Client: I have a minibinder and its target, a bacterial nucleotidyltransferase domain-containing protein.

Target: MKAQLVETLLDAIPACRAIYRFGSWGTDMQRPDSDIDLAVLPLQPLDPVYRWELAQTLASQAGRDVDLVDLLRASTVLRMQVVAHGERLYCADETETEQFEDVVFSSYARLNEERREILADVRHRGNIYGR

Starting design: QSLEERRRFYFELFKFLMAEAEEEGLDEEEMVEVLIRRLARKYGVPPEDEDRFLREFDSWLDDPGMSYEEAFQRFLDDFLAYLAENQ

Predicted starting complex, target first:
Amino acid sequence: MKAQLVETLLDAIPACRAIYRFGSWGTDMQRPDSDIDLAVLPLQPLDPVYRWELAQTLASQAGRDVDLVDLLRASTVLRMQVVAHGERLYCADETETEQFEDVVFSSYARLNEERREILADVRHRGNIYGR
Amino acid sequence: QSLEERRRFYFELFKFLMAEAEEEGLDEEEMVEVLIRRLARKYGVPPEDEDRFLREFDSWLDDPGMSYEEAFQRFLDDFLAYLAENQ
């Protein structure tokens, strides 16, 4: 199943750089009704209509719902979820993919640092009366 | 870092903070004001311009049809244009 889905993605996405699985499908936490969560790192952002059509093709092949994420369009949080907790199914160039993952990790760390600092300021102000 | 990448990052940060404020019952307006002040200070914006950004943001929220998200997007557009002109 994984190999068939990867082959379909590689045929449909020219110069695809990487493919990931994420979520519970393909793990021992999988349930019979688990959706298939796939992410791709294309060379250029996918047209959203084409991405949707491709997800439907994959769903037809797999016999279940497929969620297909374009990592060039995804939020930092979603990228981190895929990279840190997903599984790499395909990689065109290991060094380039590792560089992408490093950027995702550093961007996520920066996002969390700034979030923590702002929340600390807000909570500090909320805890101080008469200032 | 491109202007678009910077805009995207701070908009993601804003959305993250708004979701946490709703979940924990924190003051949304204060959260956004702290975010705006920290951004201004990070990029060396003079105090009078920092205060002007906040006044403009607050004035947009007086409009009953204005959401925090719409006001923050307008702030980001103005702020990033300001930085481009002054850097």

How does it sit?

Consultant: Binder helices 1 and 2 lie against the target's R110 to R125 helix, covering hydrophobic L111, I118, L119 and V122 amid many charged side chains. Helix 1 also reaches the target's L72 to V77 stretch. Every structure and outcome here comes from computer prediction, with nothing measured. Swapped residues are always the binder's, and the partners they touch are the target's.

Client: The first round is Q1Y, F9N, L17K and R38N. Q1 grazes R110, F9 rests on R110, L111 and E114, L17 on R115, I118 and L119, and R38 pairs with E117 and D121. Is the binder improved?

Consultant: It appears not; predicted binding worsens sharply, and no reliable pose emerges. Making two hydrophobic contacts polar probably hurts, though the four swaps can't be separated.

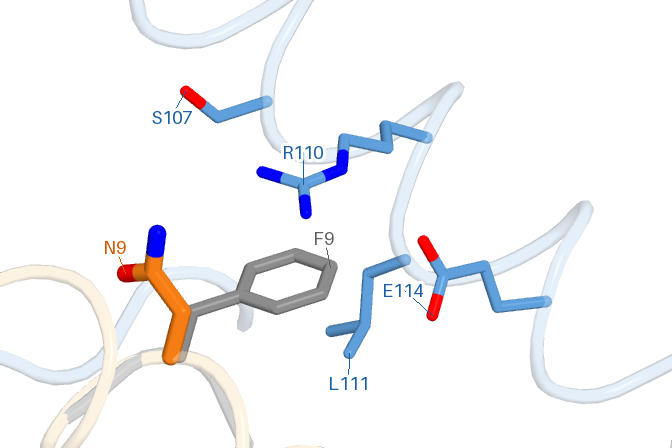
F9N, laid onto the earlier pose, near target R110, L111 and E114, with the old side chain gray, the new orange and target residues blue. Throughout, dashed lines are the polar contacts of just the one model drawn; some don't hold up in repeat predictions, and the text doesn't count them.

Client: Next come E12M, L17E, R38K and K42F. E12 hydrogen-bonds to T76, K42 pairs with E114, and L17 and R38 sit as before. Is the target bound more firmly?

Consultant: No, far less firmly in the prediction, with no dependable placement. Methionine can't replace E12's hydrogen bonds, and a charge at 17 may suit I118 and L119 poorly.

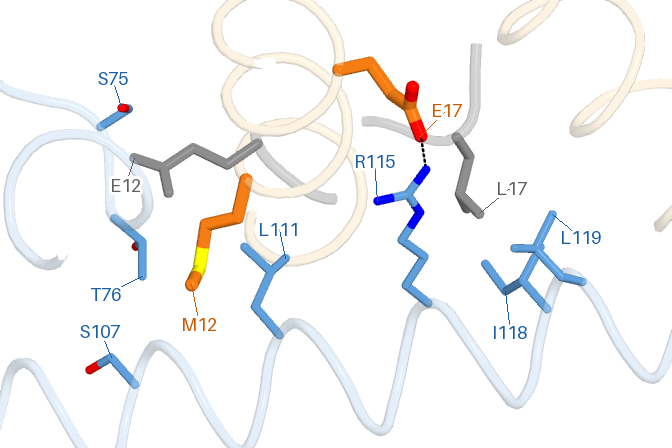
E12M and L17E near target T76, R115, I118 and L119.

Client: R8 hydrogen-bonds to the backbone of L72, R73 and A74, close to the like-charged R79. Is binding worse or better with R8I?

Consultant: Neither; it is predicted to be about unchanged. I8 makes no lasting contact, so those bonds seem dispensable, perhaps offset by repulsion from R79. The starting design stays the running best.

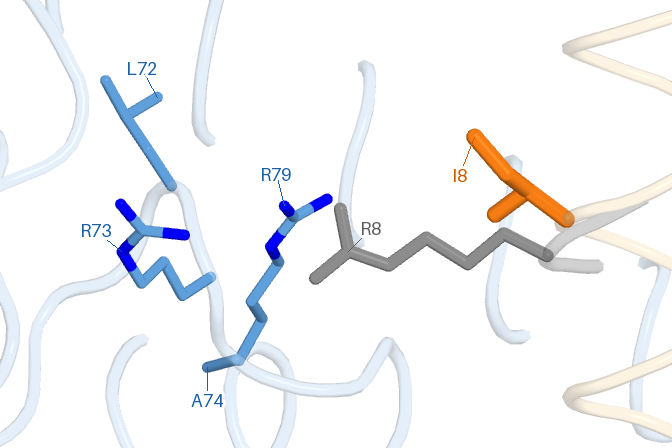
R8I near target L72, R73, A74 and R79.

Client: Would R8Y, F9G and E24L make binding worse or better? R8 meets that loop, F9 covers L111, and E24 pairs with R123.

Consultant: Much worse, by prediction, and the pose is uncertain. Glycine removes the ring from L111 and tends to destabilize helices, so it is a suspect, though unproven.

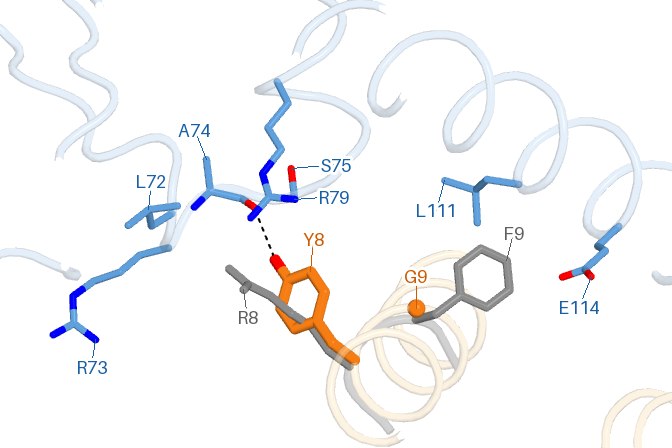
R8Y and F9G near target R73, L111 and E114.

Client: In helix 2, E30 touches R125, M31 touches L119 and V122, and L35 touches I118. Do E30A, M31V and L35F make the association less stable?

Consultant: No, the modelled association becomes more stable, and this is the new running best. A30 only brushes the target, V31 keeps V122, F35 sits on I118, and binder E33 gains a salt bridge to R125. A snugger hydrophobic fit may explain it, but the credit is shared.

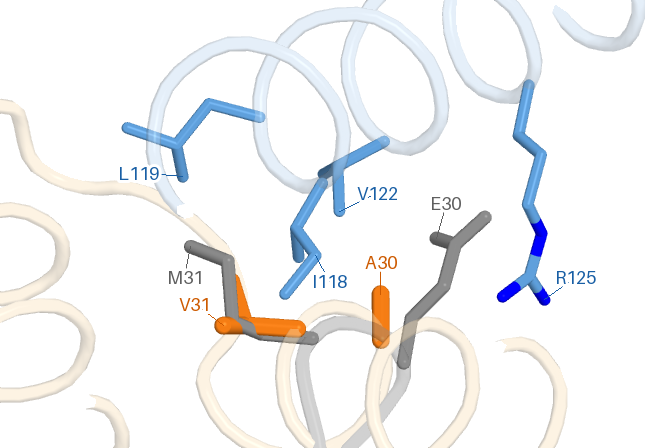
M31V and E30A near target L119, V122 and R125.

Client: Do R8E, F16V, F35H and R38F make it stickier? R8 lies near R79, F16 on V77, L111 and R115, F35 on I118, and R38 pairs with E117 and D121.

Consultant: No, it is predicted to be far less sticky, without a trustworthy pose. Shrinking 16 and making 35 polar could weaken the hydrophobic face, but no single swap can be blamed.

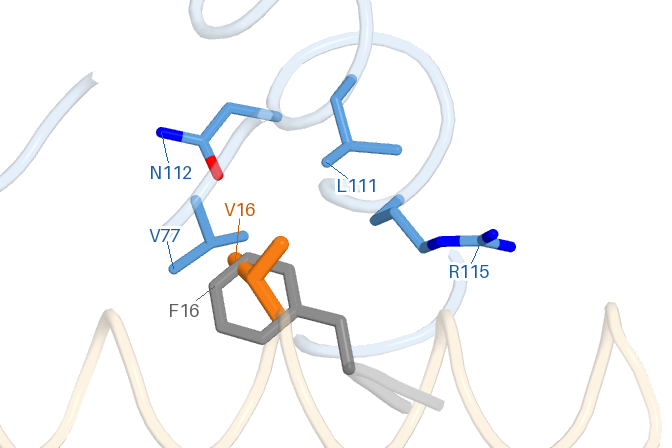
F16V near target V77, L111 and R115.

Client: E12 touches S75 and hydrogen-bonds to T76's side chain and backbone. Is the binder improved by E12K alone?

Consultant: It appears not; computed binding drops steeply and no pose is reliable. Lysine can't accept those hydrogen bonds, and it brings positive charge toward target R79, which likely explains the loss.

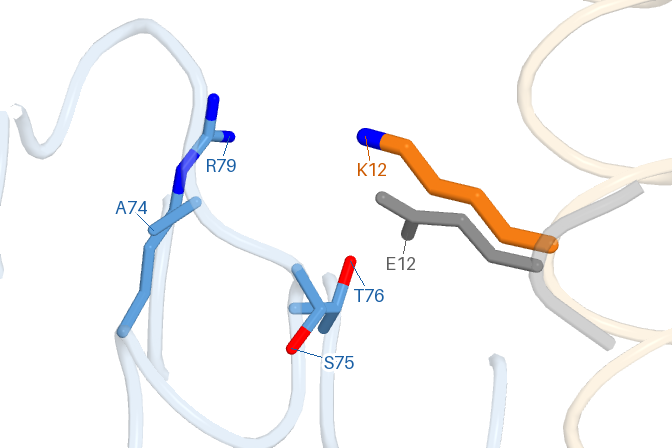
E12K near target S75, T76 and R79.

Client: What about F9A, V31L, V34K and F35W? F9 covers L111, V31 touches V122, V34 touches I118, D121, V122 and R125, and F35 touches I118. Is the hold firmer?

Consultant: No, it is expected to be much weaker. L31 and W35 keep their partners, but A9 hardly reaches L111, and K34 pairs with D121 while losing its other contacts. One salt bridge apparently can't repay the lost packing.

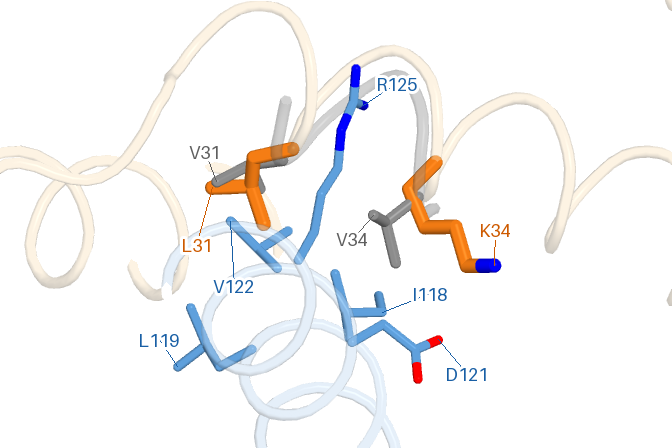
V34K and V31L near target I118, D121 and V122.

Client: R8 is near R79, Y10 hydrogen-bonds to R110, and F16 touches V77, L111 and R115. Is binding worse or better with R8Y, Y10K and F16Y?

Consultant: Worse, in the prediction. Y8 skims the loop, Y16 loses V77, and K10 pairs with E114 while binder K42 loses that same partner. The new salt bridge may merely replace an old one.

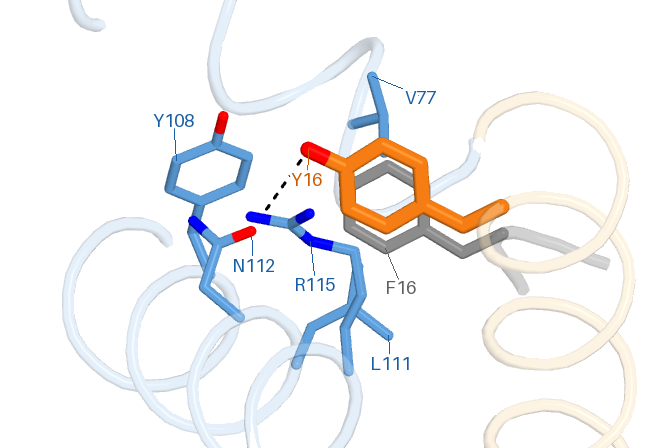
F16Y near target V77, L111 and R115.

Client: R38 rests on I118 and forms salt bridges with E117 and D121. Would R38F alone make binding worse or better?

Consultant: Better, by prediction, so it joins the running best. F38 lies against E114, E117 and I118. The ring probably covers I118 and the glutamates' carbon stems well enough to outweigh two solvent-exposed salt bridges. This swap was also in the sixth round, which shows how a group can mask a useful change.

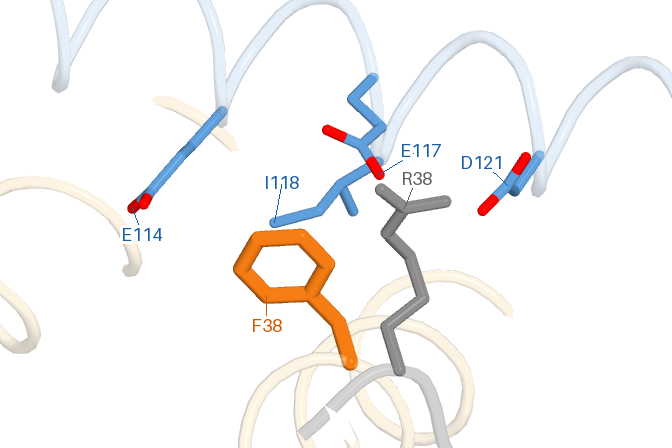
R38F near target E114, E117, I118 and D121.

Client: R8 bonds to L72's backbone, E33 pairs with R125, and R52, in helix 3, has no steady partner. Do R8A, E33L and R52E make the association less stable?

Consultant: Yes, the modelled association is less stable. None of the new residues keeps a contact. Since R8 was replaceable earlier, I suspect the lost R125 salt bridge, though that isn't isolated.

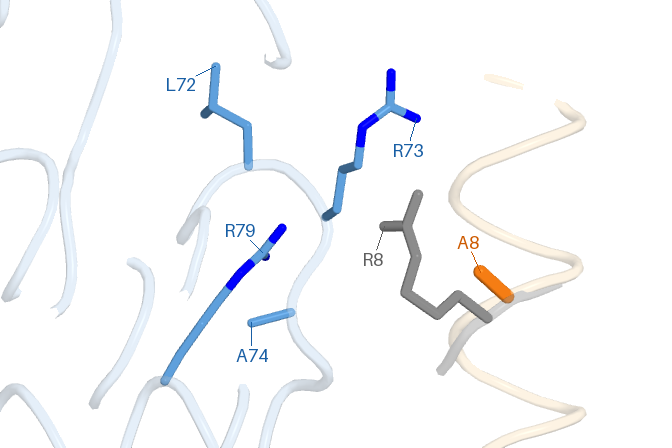
R8A near target L72, R73 and R79.

Client: Do R6E, F16L, D27L and V34A make it stickier? R6 has no steady partner, F16 touches V77 and L111, D27 grazes R131, and V34 touches V122.

Consultant: Yes, it is predicted to be stickier, and all four carry forward. E6 forms a salt bridge with R110, L16 keeps L111, A34 touches D121, and L27 stays clear. The added charge pair is a plausible contributor, but none is tested alone.

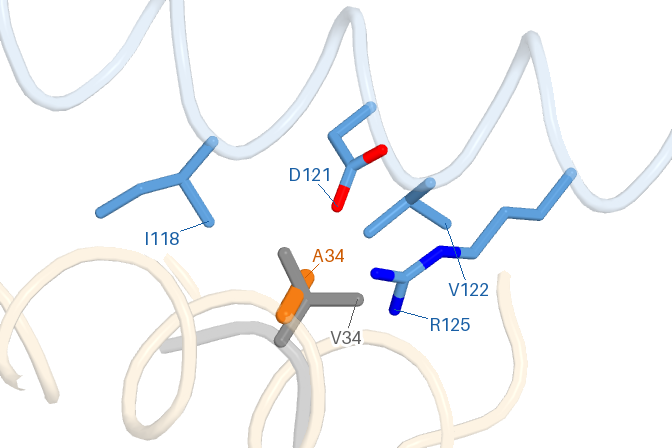
V34A near target I118, D121 and V122.

Client: Now F9 touches R110 and L111, E12 bonds to T76 and V77, L26 touches V122, and A34 touches D121. Is the binder improved by F9R, E12Q, L26Y and A34I?

Consultant: It appears not; predicted binding is far worse. Y26 and I34 touch more residues, but R9 leaves L111 and sits beside positive R110, despite pairing with E114. Q12 keeps only the hydrogen bond to T76's backbone. The helix 1 losses may dominate.

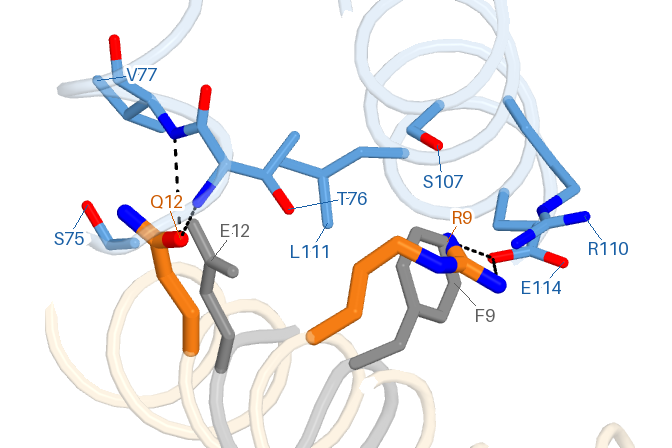
E12Q and F9R near target T76, R110, L111 and E114.

Client: R8 bonds to the loop's backbone, Y10 to R110, and V31 and A34 touch V122 and D121, respectively. Do R8P, Y10A, V31L and A34L give a firmer hold?

Consultant: No, the computed hold is weaker. P8 and A10 lose contact, L31 keeps V122, and L34 adds V122 and R125. Proline may distort helix 1, and losing Y10's bond could add to the cost.

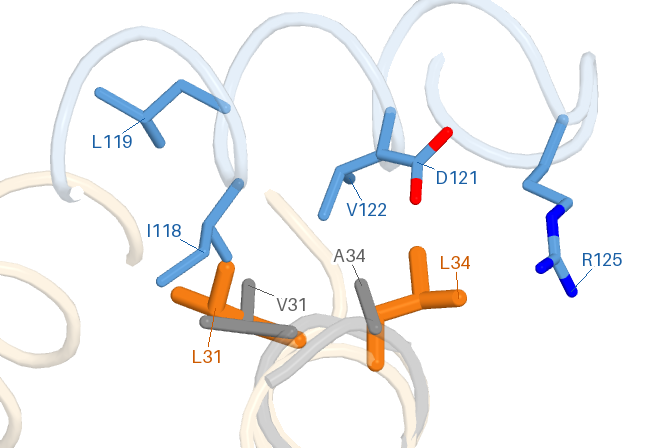
A34L and V31L near target D121, V122 and R125.

Client: L27 sits in a loop without a steady partner. Is binding worse or better with L27S?

Consultant: Neither; the prediction is about the same, and L27 stays. Serine makes no contact either, so leucine itself probably contributed little to the earlier gain.

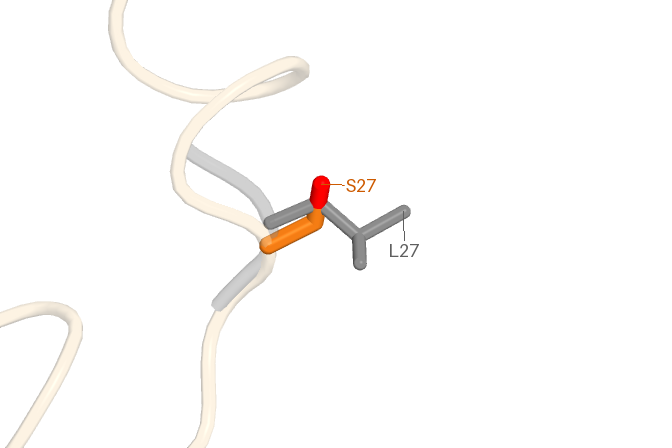
L27S, with no target residue close enough to be drawn.

Client: L17 touches R115, I118 and L119, E33 pairs with R125, and R37 lies near that same arginine. Would L17Y, E33W and R37D be worse or better?

Consultant: Far worse, in the model, with no credible pose. D37 ought to suit R125, but tyrosine may crowd L17's site and tryptophan removes a salt bridge.

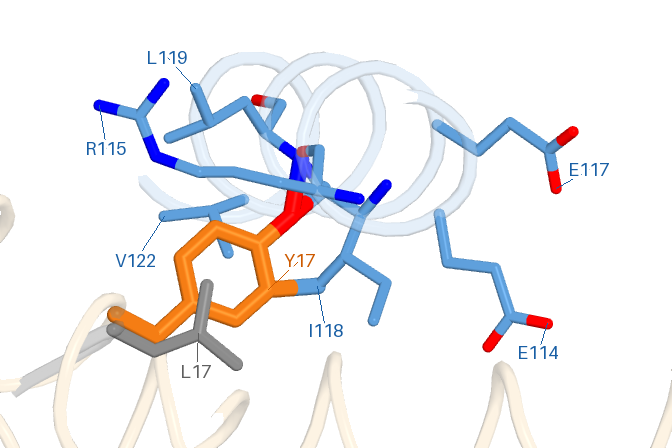
L17Y near target R115, I118 and L119.

Client: Do R8L, E12S, L17V and F38N make the association less stable? R8 and E12 bond along the L72 to V77 stretch, L17 sits as before, and F38 covers E114, E117 and I118.

Consultant: Yes, it is predicted to be much less stable. L8 touches R73 and V17 keeps its partners, but S12 retains only the bond to T76's backbone. N38 bonds to D121 and still touches I118, yet leaves both glutamates. Shorter side chains probably fill this surface less well.

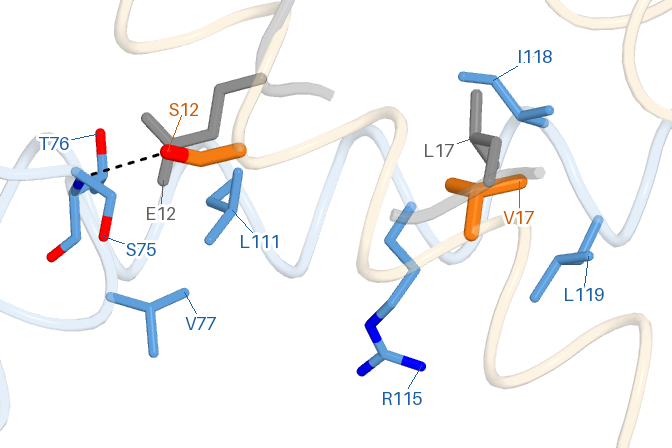
E12S and L17V near target T76, I118 and L119.

Client: R8 bonds to the loop, Y10 to R110, L16 touches L111, and F35 touches I118. Do R8E, Y10N, L16V and F35H make it stickier?

Consultant: No, far less sticky by prediction, and the binder shifts to a different pose. E8 and N10 lose contact, V16 meets R115, and H35 bonds to Y108. Weaker packing on L111 and I118 may let it move.

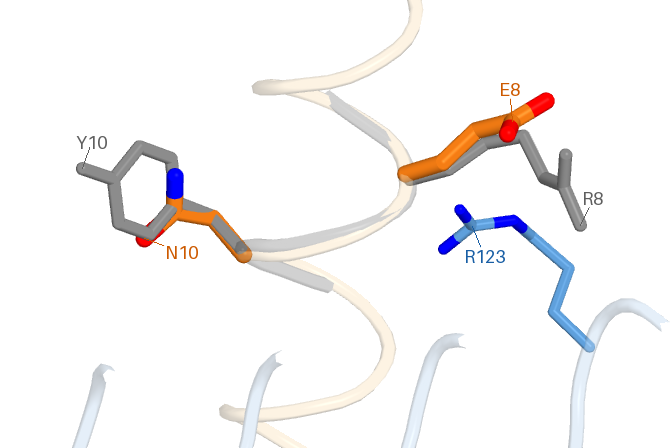
R8E and Y10N, with the old binder laid onto the new pose and target R123 drawn.

Client: A30 just brushes V122. Is the binder improved by A30M?

Consultant: It appears not; predicted binding hardly changes, so A30 stays. M30 reaches R125, but this edge contact seems to add little.

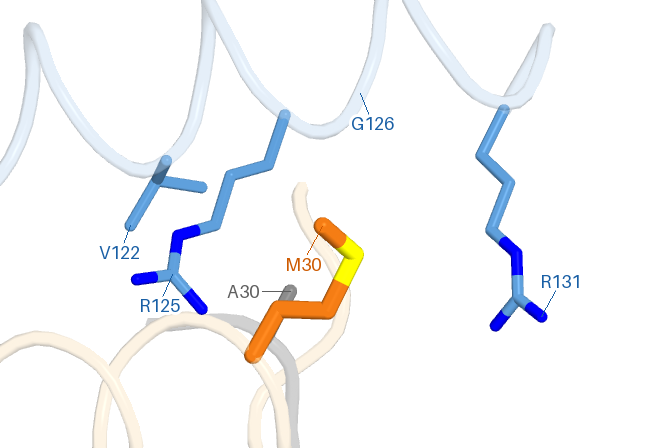
A30M near target V122 and R125.

Client: Which design is best overall?

Consultant: The one carrying R6E, F16L, D27L, E30A, M31V, V34A, L35F and R38F. Its modelled interface is confident, and it is predicted to bind far better than the start.

Final design: QSLEEERRFYFELFKLLMAEAEEEGLLEEAVVEAFIRFLARKYGVPPEDEDRFLREFDSWLDDPGMSYEEAFQRFLDDFLAYLAENQ

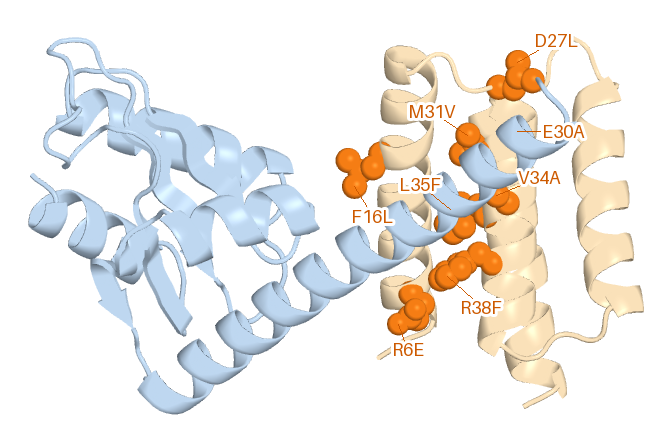
The final complex, with the target pale blue, the binder pale orange and side chains that differ from the start as orange spheres.

Client: What does this target want from a binder?

Consultant: The predictions favor a hydrophobic face along its helix: binder F9, L13 and L16 on target L111, L17 on I118 and L119, F35 and F38 on I118, and L26 and V31 on V122. Around that face they favor acids, with binder E12 bonding to target T76, and E6, E20 and E33 meeting target arginines. Single swaps support phenylalanine over arginine at 38 and glutamate over lysine at 12, and show latitude at 8, 27 and 30. The rest comes from modelled contacts and grouped swaps, which argue more tentatively against shrinking or charging 9, replacing L17, making 35 polar, enlarging 34 or giving up E33.